The target is an HTH hxlR-type domain-containing protein from Alphaproteobacteria.

Target sequence: MTYQPKRAPLEPCPVEEVLSIIGGKWKARILLLTSLGHETFSALGKMLPDAPDQVLATQLKALVDDGMLTKSAPTSVNGAGARYALTTDGQSMMTLLDSISDWGMARLEAKGHGWIPPGEKAA

Starting antibody Fv, with heavy (HC) and light (LC) chains each numbered sequentially: VH: EVQLEQSGAELMKPGASVKISCKATGYGSSIFHAEWIKQRPGHSLEWIGEIIAFLGYAYYNEKVKGKVTFTADASSNTAYMQLSSLTSEDSAVYYCARKLSGGEYWGQGTTLTVSS VL: DIELTQSPATLSVTPGDSVSLSCRASQSVGKGLHWYQQKSHESPRLLIKYADELLSGIPSRFSGSGSGTDFTLSINSVETEDFGVYFCQQSMDPPKTFGGGTKLDIK

The predicted pose of the binder on its target:
Amino acid sequence: MTYQPKRAPLEPCPVEEVLSIIGGKWKARILLLTSLGHETFSALGKMLPDAPDQVLATQLKALVDDGMLTKSAPTSVNGAGARYALTTDGQSMMTLLDSISDWGMARLEAKGHGWIPPGEKAA
Amino acid sequence: EVQLEQSGAELMKPGASVKISCKATGYGSSIFHAEWIKQRPGHSLEWIGEIIAFLGYAYYNEKVKGKVTFTADASSNTAYMQLSSLTSEDSAVYYCARKLSGGEYWGQGTTLTVSS
Amino acid sequence: DIELTQSPATLSVTPGDSVSLSCRASQSVGKGLHWYQQKSHESPRLLIKYADELLSGIPSRFSGSGSGTDFTLSINSVETEDFGVYFCQQSMDPPKTFGGGTKLDIK
Repeated sequence: MTYQPKRAPLEPCPVEEVLSIIGGKWKARILLLTSLGHETFSALGKMLPDAPDQVLATQLKALVDDGMLTKSAPTSVNGAGARYALTTDGQSMMTLLDSISDWGMARLEAKGHGWIPPGEKAA
Repeated sequence: EVQLEQSGAELMKPGASVKISCKATGYGSSIFHAEWIKQRPGHSLEWIGEIIAFLGYAYYNEKVKGKVTFTADASSNTAYMQLSSLTSEDSAVYYCARKLSGGEYWGQGTTLTVSS
Repeated sequence: DIELTQSPATLSVTPGDSVSLSCRASQSVGKGLHWYQQKSHESPRLLIKYADELLSGIPSRFSGSGSGTDFTLSINSVETEDFGVYFCQQSMDPPKTFGGGTKLDIK
């Protein structure tokens, strides 16, 4: 049995707006890496080896479309790709991600998943 | 204002292991990142790698693979770098650094001396 | 790995002189080239990011230029506090790499 509210459709939820922007496996990771200076497709790909190139490209486009990143034209002819940079909205989103990370880290530690670098087992 | 305080100088024998710490203060974010840089006397700076601890990502320069391990402790906002199987080539000053919006912050350096 | 070659290795100048330091990358890094200053017994300090963006608090006598493979740090009218070693660093393709440094000495 599905629940149906009897009143007018719900107003947009502010939390849902945030989730629509950063939801999924890759977007938060991309925003953080960009904020840390990994600002090209090549650099992000090296930092996220489990993301296929087509997935990474789609995620970057979505973040640009949502106003979190800007994409600059290449400044060199021969291989420096476009630079992705946080917008003002992207910077304020990083503040929210900080708070989310605080809450999530405690839960991961309780499950024994602490801070586990790639290729290591939990201590 | 962010400040990075590294652990003190270490005098070690070959074959030992050492763990250098880097504690951030004045930093309210739990998104933890640290980069590590080596500088031998009379040499340039050498990027060792970085950890983004809450994502479980670490990147090591291939030149140090198997020698260096990054860990971190969110509750104390401290990053660690462990060097194993020390040799005289590991004698250097080691810096931790973090990039944040508005700037880049460096620890004071930790001098490691490895001698027999 | 992207290799950065700095020249000259040492510059001896008198305060008031203007100088240019060169950094050349083994392959294009776009504008992902940064300049650091390191004084004796100190940690490196970032001066310029992305080839030409001067950090807040850095004197305007410092400037950077270049894109791709060839980059220049310029200091107009060198002051006594400017002596030290200058490093370029690229961040476009991991591993991040540094140049060998240019030592700016008093003549």

All structures and outcomes here are computed predictions, with no lab measurement behind them.

## Variant 1

The variant with HC Glu50Asn, HC Ala58Trp, LC Glu53Gln and LC Met92Glu is predicted to bind less tightly than the starting design, which remains the current lead. Originally, HC Glu50 hydrogen-bonds to target His38, LC Glu53 forms a salt bridge with target Arg83, LC Met92 rests on target Thr40, and HC Ala58 grazes target Pro117 and Pro118. Neutralizing two interacting acids may be costly, but the variant has no reliable pose, and no single replacement can be blamed.

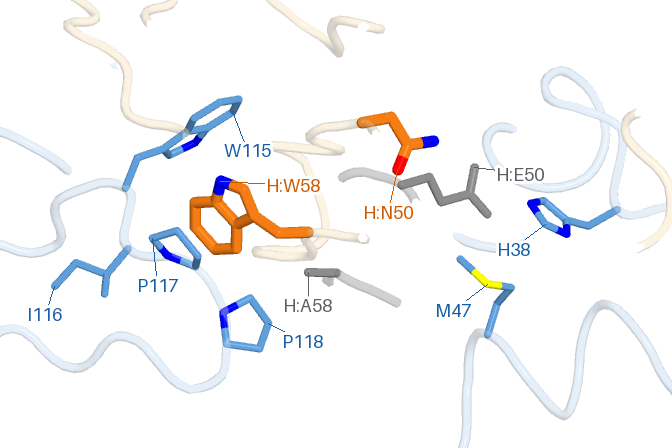
HC Ala58Trp and Glu50Asn near target His38, Met47 and Trp115 to Pro118, with old side chains gray, new ones orange and target residues blue. The close-ups each come from a single predicted structure, whose polar contacts are dashed; the text counts only contacts that most of the models share.

## Variant 2

With HC Glu50Arg and LC Asp93Val, predicted affinity falls sharply. Besides the HC Glu50 bond to target His38, this gives up an aspartate that hydrogen-bonds to target Ser42 and pairs with target Lys46. Valine can do neither, and arginine reverses the charge beside the histidine. Either could matter, though no dependable pose emerges to show how.

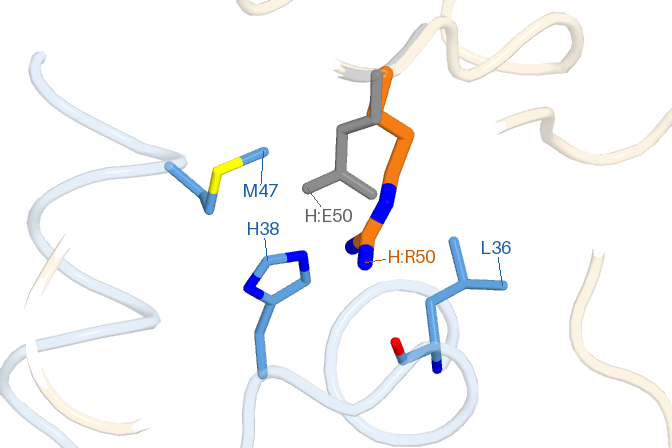
HC Glu50Arg laid onto the earlier pose, with target Leu36, His38 and Met47.

## Variant 3

Combining HC Ala53Leu and Lys99Tyr seems to do nothing for predicted binding. In CDR-H2, leucine keeps alanine's contact with target Trp115 and also reaches target Met105. In CDR-H3, tyrosine settles against target Leu36, which lysine only brushes. The extra nonpolar contact brings no evident gain, and neither replacement is kept.

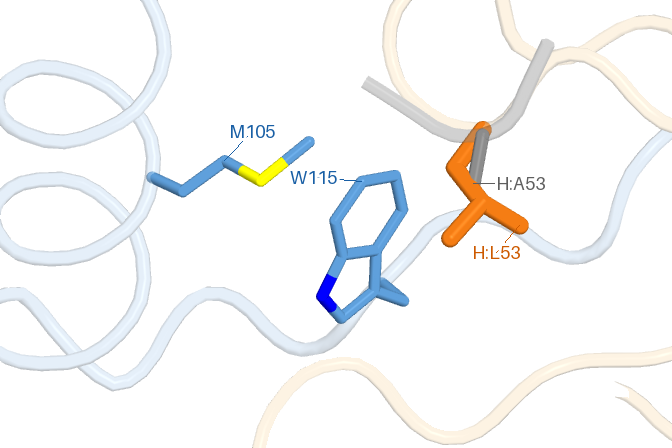
HC Ala53Leu with target Met105 and Trp115.

## Variant 4

The HC Ile52Tyr variant should bind less tightly than the current lead, according to the prediction. This CDR-H2 isoleucine lies against Leu32 and Leu36 on a target helix. A long ring with a polar tip may fit that hydrophobic patch poorly, although the variant's placement is too uncertain to confirm it.

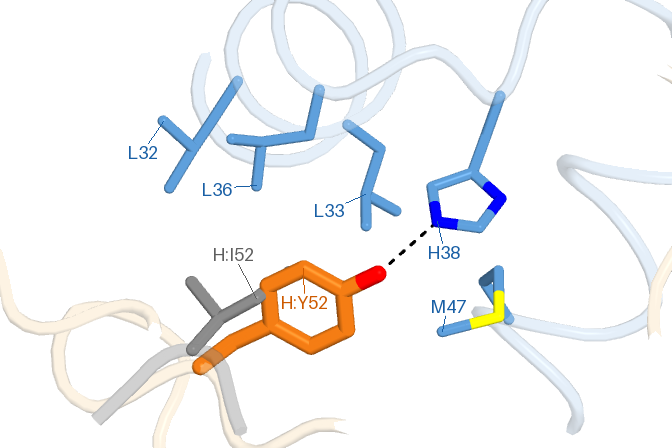
HC Ile52Tyr with target Leu32, Leu33, Leu36, His38 and Met47.

## Variant 5

With HC Leu100Arg and LC Lys96Arg, predicted affinity rises. The CDR-H3 leucine has no lasting contact, whereas arginine forms salt bridges with Asp98 and Asp102 on a target helix. In CDR-L3, Lys96 only skims target Leu36 and His38, while Arg96 hydrogen-bonds to the Leu36 backbone.

Both long, hydrogen-donating side chains find acceptors, which plausibly outweighs the loss of the bond from HC Ser30 to target Asp102. The pair is carried forward as the current lead.

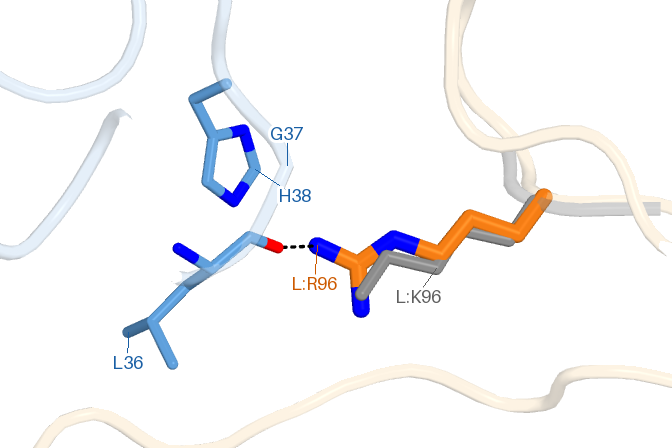
LC Lys96Arg with target Leu36, Gly37 and His38, the old binder laid onto the new pose.

## Variant 6

The set HC Ile51Ala, Leu55Val, Arg98Lys and Ser101Thr seems to leave predicted binding unchanged. HC positions 51 and 98 have little or no contact either way. The shorter Val55 loosens leucine's hold on target Arg29 and Leu33, and Thr101 trades serine's contacts with target Met94 and Asp98 for packing on target Gln91. Gains elsewhere, including the restored HC Ser30 bond to target Asp102, may offset these losses. The lead stands.

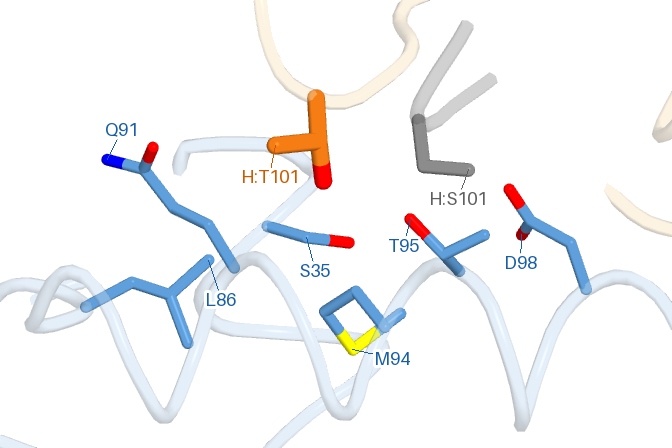
HC Ser101Thr with target Ser35, Gln91, Met94 and Asp98.

## Variant 7

The HC Lys99Tyr variant is expected to bind about as well as the current lead. Lysine now lies against target Leu36 too, so the ring probably just takes over an existing contact. HC Ser30 regains its bond to target Asp102 without evident benefit, and the replacement is not adopted.

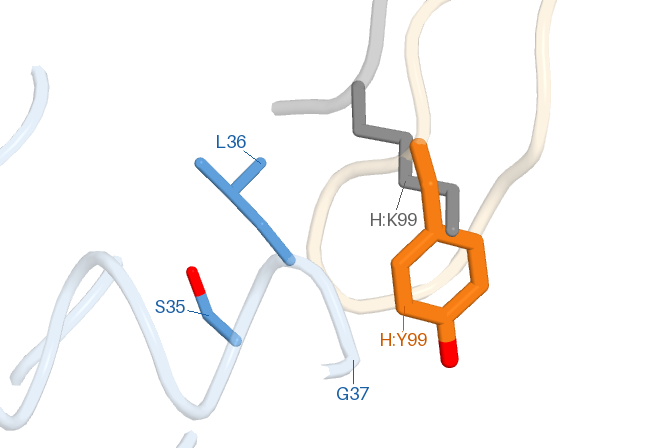
HC Lys99Tyr with target Ser35, Leu36 and Gly37.

## Variant 8

With HC Gly56Asn and Tyr57Leu, predicted affinity stays about where it was. Like glycine, Asn56 only grazes the target loop from Ile116 to Pro118. Leu57 touches target Met47 and Pro118 more lightly than tyrosine does. The pose shifts and the HC Ser30 bond to target Asp102 returns, perhaps compensating. Neither replacement is retained.

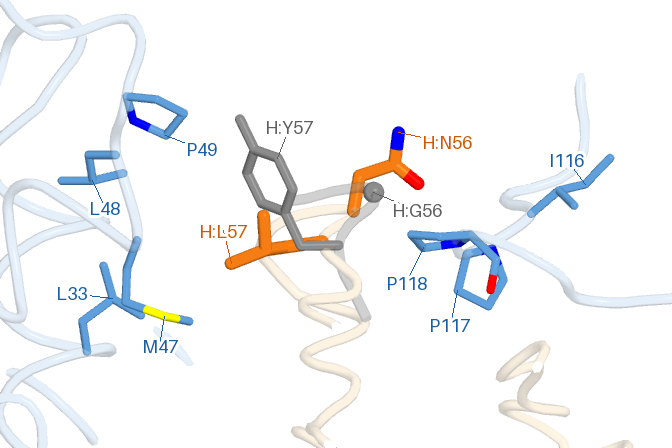
HC Tyr57Leu and Gly56Asn with target Leu33, Met47 to Pro49 and Ile116 to Pro118.

## Variant 9

LC Gly32Ala seems to make no difference to predicted binding. Neither residue at this CDR-L1 position makes sustained contact with the target, so the added methyl presumably has nothing to engage. Glycine stays.

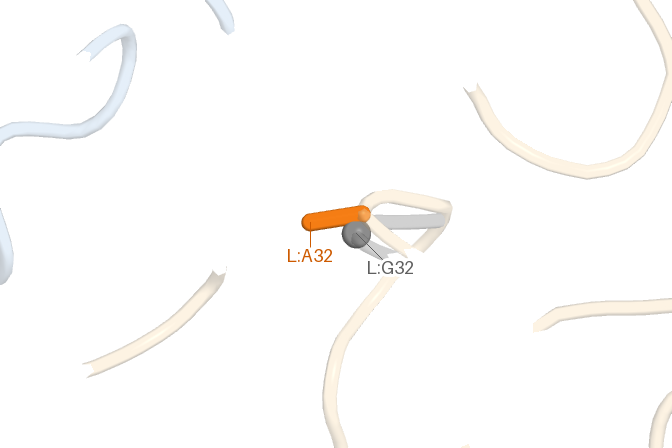
LC Gly32Ala, the old binder laid onto the new pose, with no target residue close enough to draw.

## Variant 10

The variant with HC Gly56Asn, HC Lys99Tyr, LC Met92Glu and LC Pro94Leu is predicted to bind more tightly than the current lead. In CDR-L3, Pro94 has no stable contact in the lead, while leucine nestles among target His38, Ala43, Lys46 and Met47 and makes a backbone hydrogen bond to Lys46. LC Glu92 exchanges methionine's packing on target Arg83 for hydrogen bonds with target Thr40 and the Gly81 backbone.

HC Asn56 now bonds to the backbone of target Ile116, and HC Tyr99 covers target Gly37 as well as Leu36. As the pose shifts, HC Ser30 gains bonds to target Ser101 and Asp102, while LC Arg96 loses its bond to target Leu36.

Both HC replacements appeared in neutral variants, which suggests that the LC pair or the combination matters. All four enter the current lead.

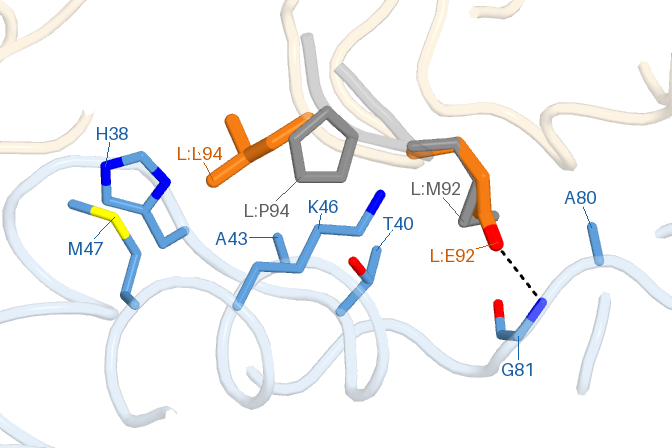
LC Met92Glu and Pro94Leu with target His38, Thr40, Ala43, Lys46, Met47 and Gly81, the old binder laid onto the new pose.

## Variant 11

With HC Tyr99Trp, predicted affinity falls, so tyrosine stays. Both rings cover target Leu36 and Gly37, but HC Ser30 loses bonds to target Ser101 and Asp102, and HC Ser29 leaves target Asp98. The larger indole may nudge CDR-H1 away from that helix.

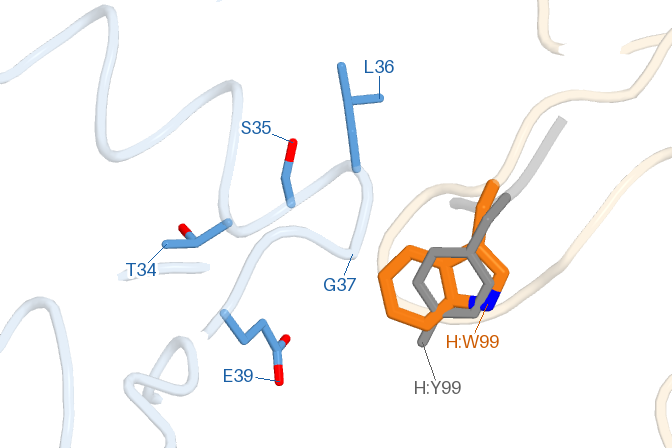
HC Tyr99Trp with target Thr34 to Gly37 and Glu39.

## Variant 12

LC Leu94Lys seems to hurt predicted binding. Leucine's packing and backbone bond give way to a glancing contact with target Met47. The pose moves, and HC Ser30 loses bonds to target Ser101 and Asp102. A positive charge probably suits neither this largely nonpolar site nor the neighboring target Lys46. Leucine is kept.

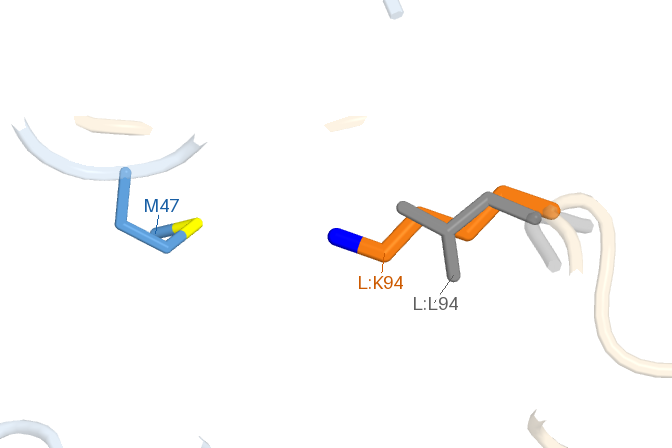
LC Leu94Lys with target Met47, the old binder laid onto the new pose.

## Variant 13

The HC His33Asn variant is expected to bind more tightly than the current lead, and replaces it. Both CDR-H1 residues sit against target Leu36, and HC Ser30 even loses some contact with target Asp102. The smaller side chain may fit more comfortably, but the contacts do not explain the gain.

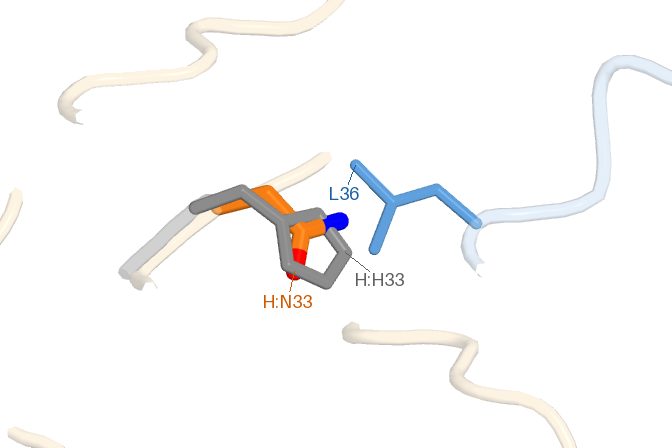
HC His33Asn with target Leu36.

## Variant 14

With HC Ile31Val, Phe32Met, Phe54Ile and Arg100Thr, predicted affinity drops steeply. Val31 keeps target Leu32 and adds Leu36, but loses isoleucine's contacts with target Asp98 and Ser101. Met32 gives up a faint contact with target Trp115, and Ile54 only brushes target Leu32 and Ser101, where phenylalanine packs.

Thr100 loses arginine's hydrogen bond to target Ser35 and salt bridge with target Asp98. Shorter side chains and the missing charge probably weaken the hold on both helices, though their effects cannot be separated. The lead is unchanged.

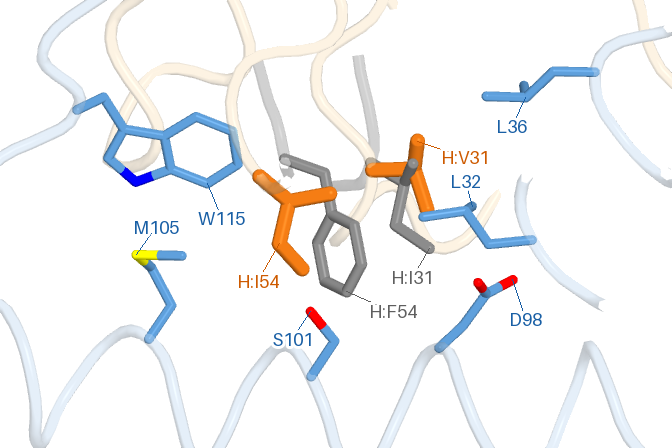
HC Ile31Val and Phe54Ile with target Leu32, Leu36, Asp98, Ser101, Met105 and Trp115.

## Variant 15

Pairing HC Phe54His with LC Tyr50Arg seems to hurt predicted binding, and neither is kept. Histidine hydrogen-bonds to target Ser101 and meets target Met105 and Trp115, but abandons target Leu32. In CDR-L2, tyrosine hydrogen-bonds to target Glu39 and lies against both it and target Arg83, whereas arginine only forms a salt bridge with Glu39.

Target Arg83 also switches its salt bridge from LC Glu53 to LC Glu92. The new polar contacts apparently do not repay the lost aromatic packing.

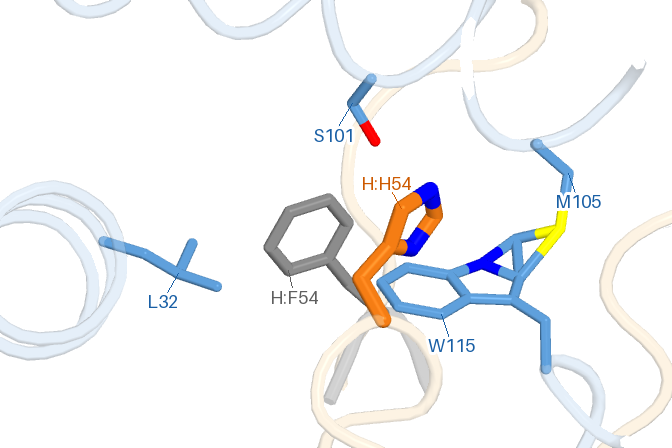
HC Phe54His with target Leu32, Ser101, Met105 and Trp115.

## Variant 16

The variant with HC Ser101Leu and LC Ser91Ala is predicted to bind more tightly, and becomes the current lead. Leucine preserves serine's main-chain hydrogen bond with target Ser35 and adds packing against Ser35 and target Met94. HC Arg100 also gains contact with target Leu36, and HC Ser30 adds bonds to the backbone of target Ser101 and Asp102.

LC position 91 only grazes target Thr40 either way. Leucine's hydrophobic contact is the likelier cause, but it is not tested alone.

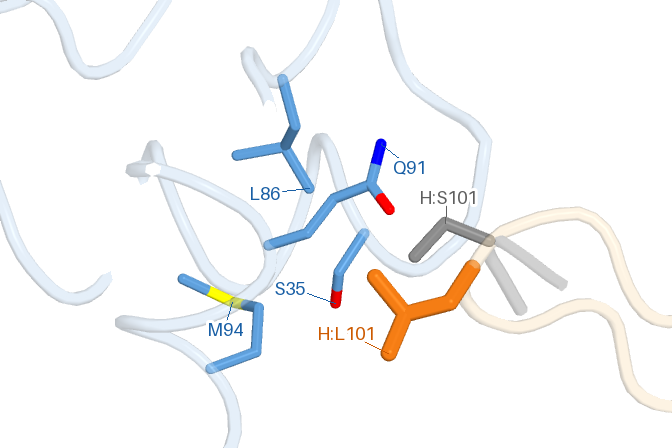
HC Ser101Leu with target Ser35, Leu86, Gln91 and Met94.

## Variant 17

With HC Ser30Asn and LC Gly30Met, predicted affinity falls, and both are discarded. Serine hydrogen-bonds to the side chains and backbone of target Ser101 and Asp102 and touches target Met105. Asparagine keeps only its own backbone bond to Asp102, and HC Ile31 slips off target Leu32. Methionine reaches target Gly81, where glycine only skims the loop. That gain apparently cannot offset a network that seems to need a small hydroxyl side chain.

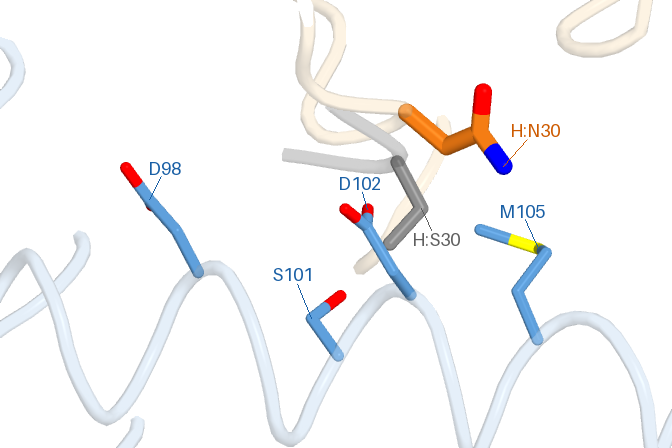
HC Ser30Asn with target Asp98, Ser101, Asp102 and Met105.

## The resulting design

Variant 16 is the best overall, with a confidently modelled interface and far stronger predicted binding than the start. It carries HC His33Asn, Gly56Asn, Lys99Tyr, Leu100Arg and Ser101Leu, with LC Ser91Ala, Met92Glu, Pro94Leu and Lys96Arg.

Final sequence: VH: EVQLEQSGAELMKPGASVKISCKATGYGSSIFNAEWIKQRPGHSLEWIGEIIAFLNYAYYNEKVKGKVTFTADASSNTAYMQLSSLTSEDSAVYYCARYRLGGEYWGQGTTLTVSS VL: DIELTQSPATLSVTPGDSVSLSCRASQSVGKGLHWYQQKSHESPRLLIKYADELLSGIPSRFSGSGSGTDFTLSINSVETEDFGVYFCQQAEDLPRTFGGGTKLDIK

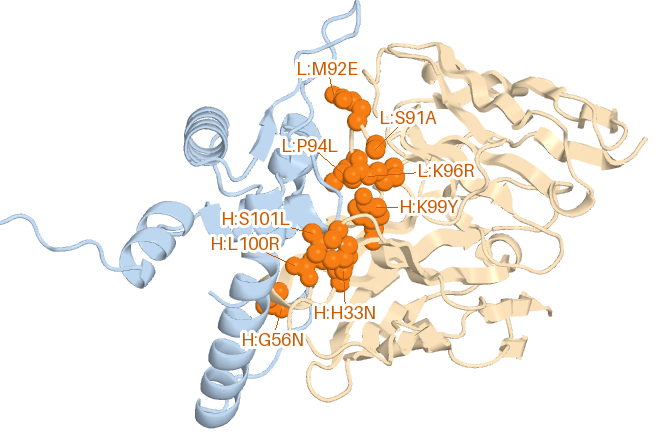
The final complex, with the target pale blue, the binder pale orange and side chains that differ from the start as orange spheres.

## What the predictions favor

The predictions favor hydrophobic cover for target Leu32, Leu36, Met47 and Met94, supplied by HC Ile31, Ile52, Phe54, Tyr99 and Leu101 and by LC Leu94. Single replacements support leucine over lysine at LC 94, and in the HC, isoleucine over tyrosine at 52, tyrosine over tryptophan at 99 and asparagine over histidine at 33.

Polar preferences rest on combined replacements and are less certain. The target helix bearing Asp98 and Asp102 favors a long cation at HC 100 and a small hydroxyl at HC 30. Acids at HC 50, LC 53 and LC 93 meet target His38, Arg83 and Lys46, respectively. LC Tyr50, Glu92 and Arg96 hydrogen-bond along the target loop from Gly37 to Thr40, and HC Asn56 engages target Ile116.

On these predictions, avoid stripping those charges, enlarging the side chains at HC 30, 52 or 99, placing a positive charge at LC 94, or trading the aromatics at HC 54 and LC 50 for polar contacts.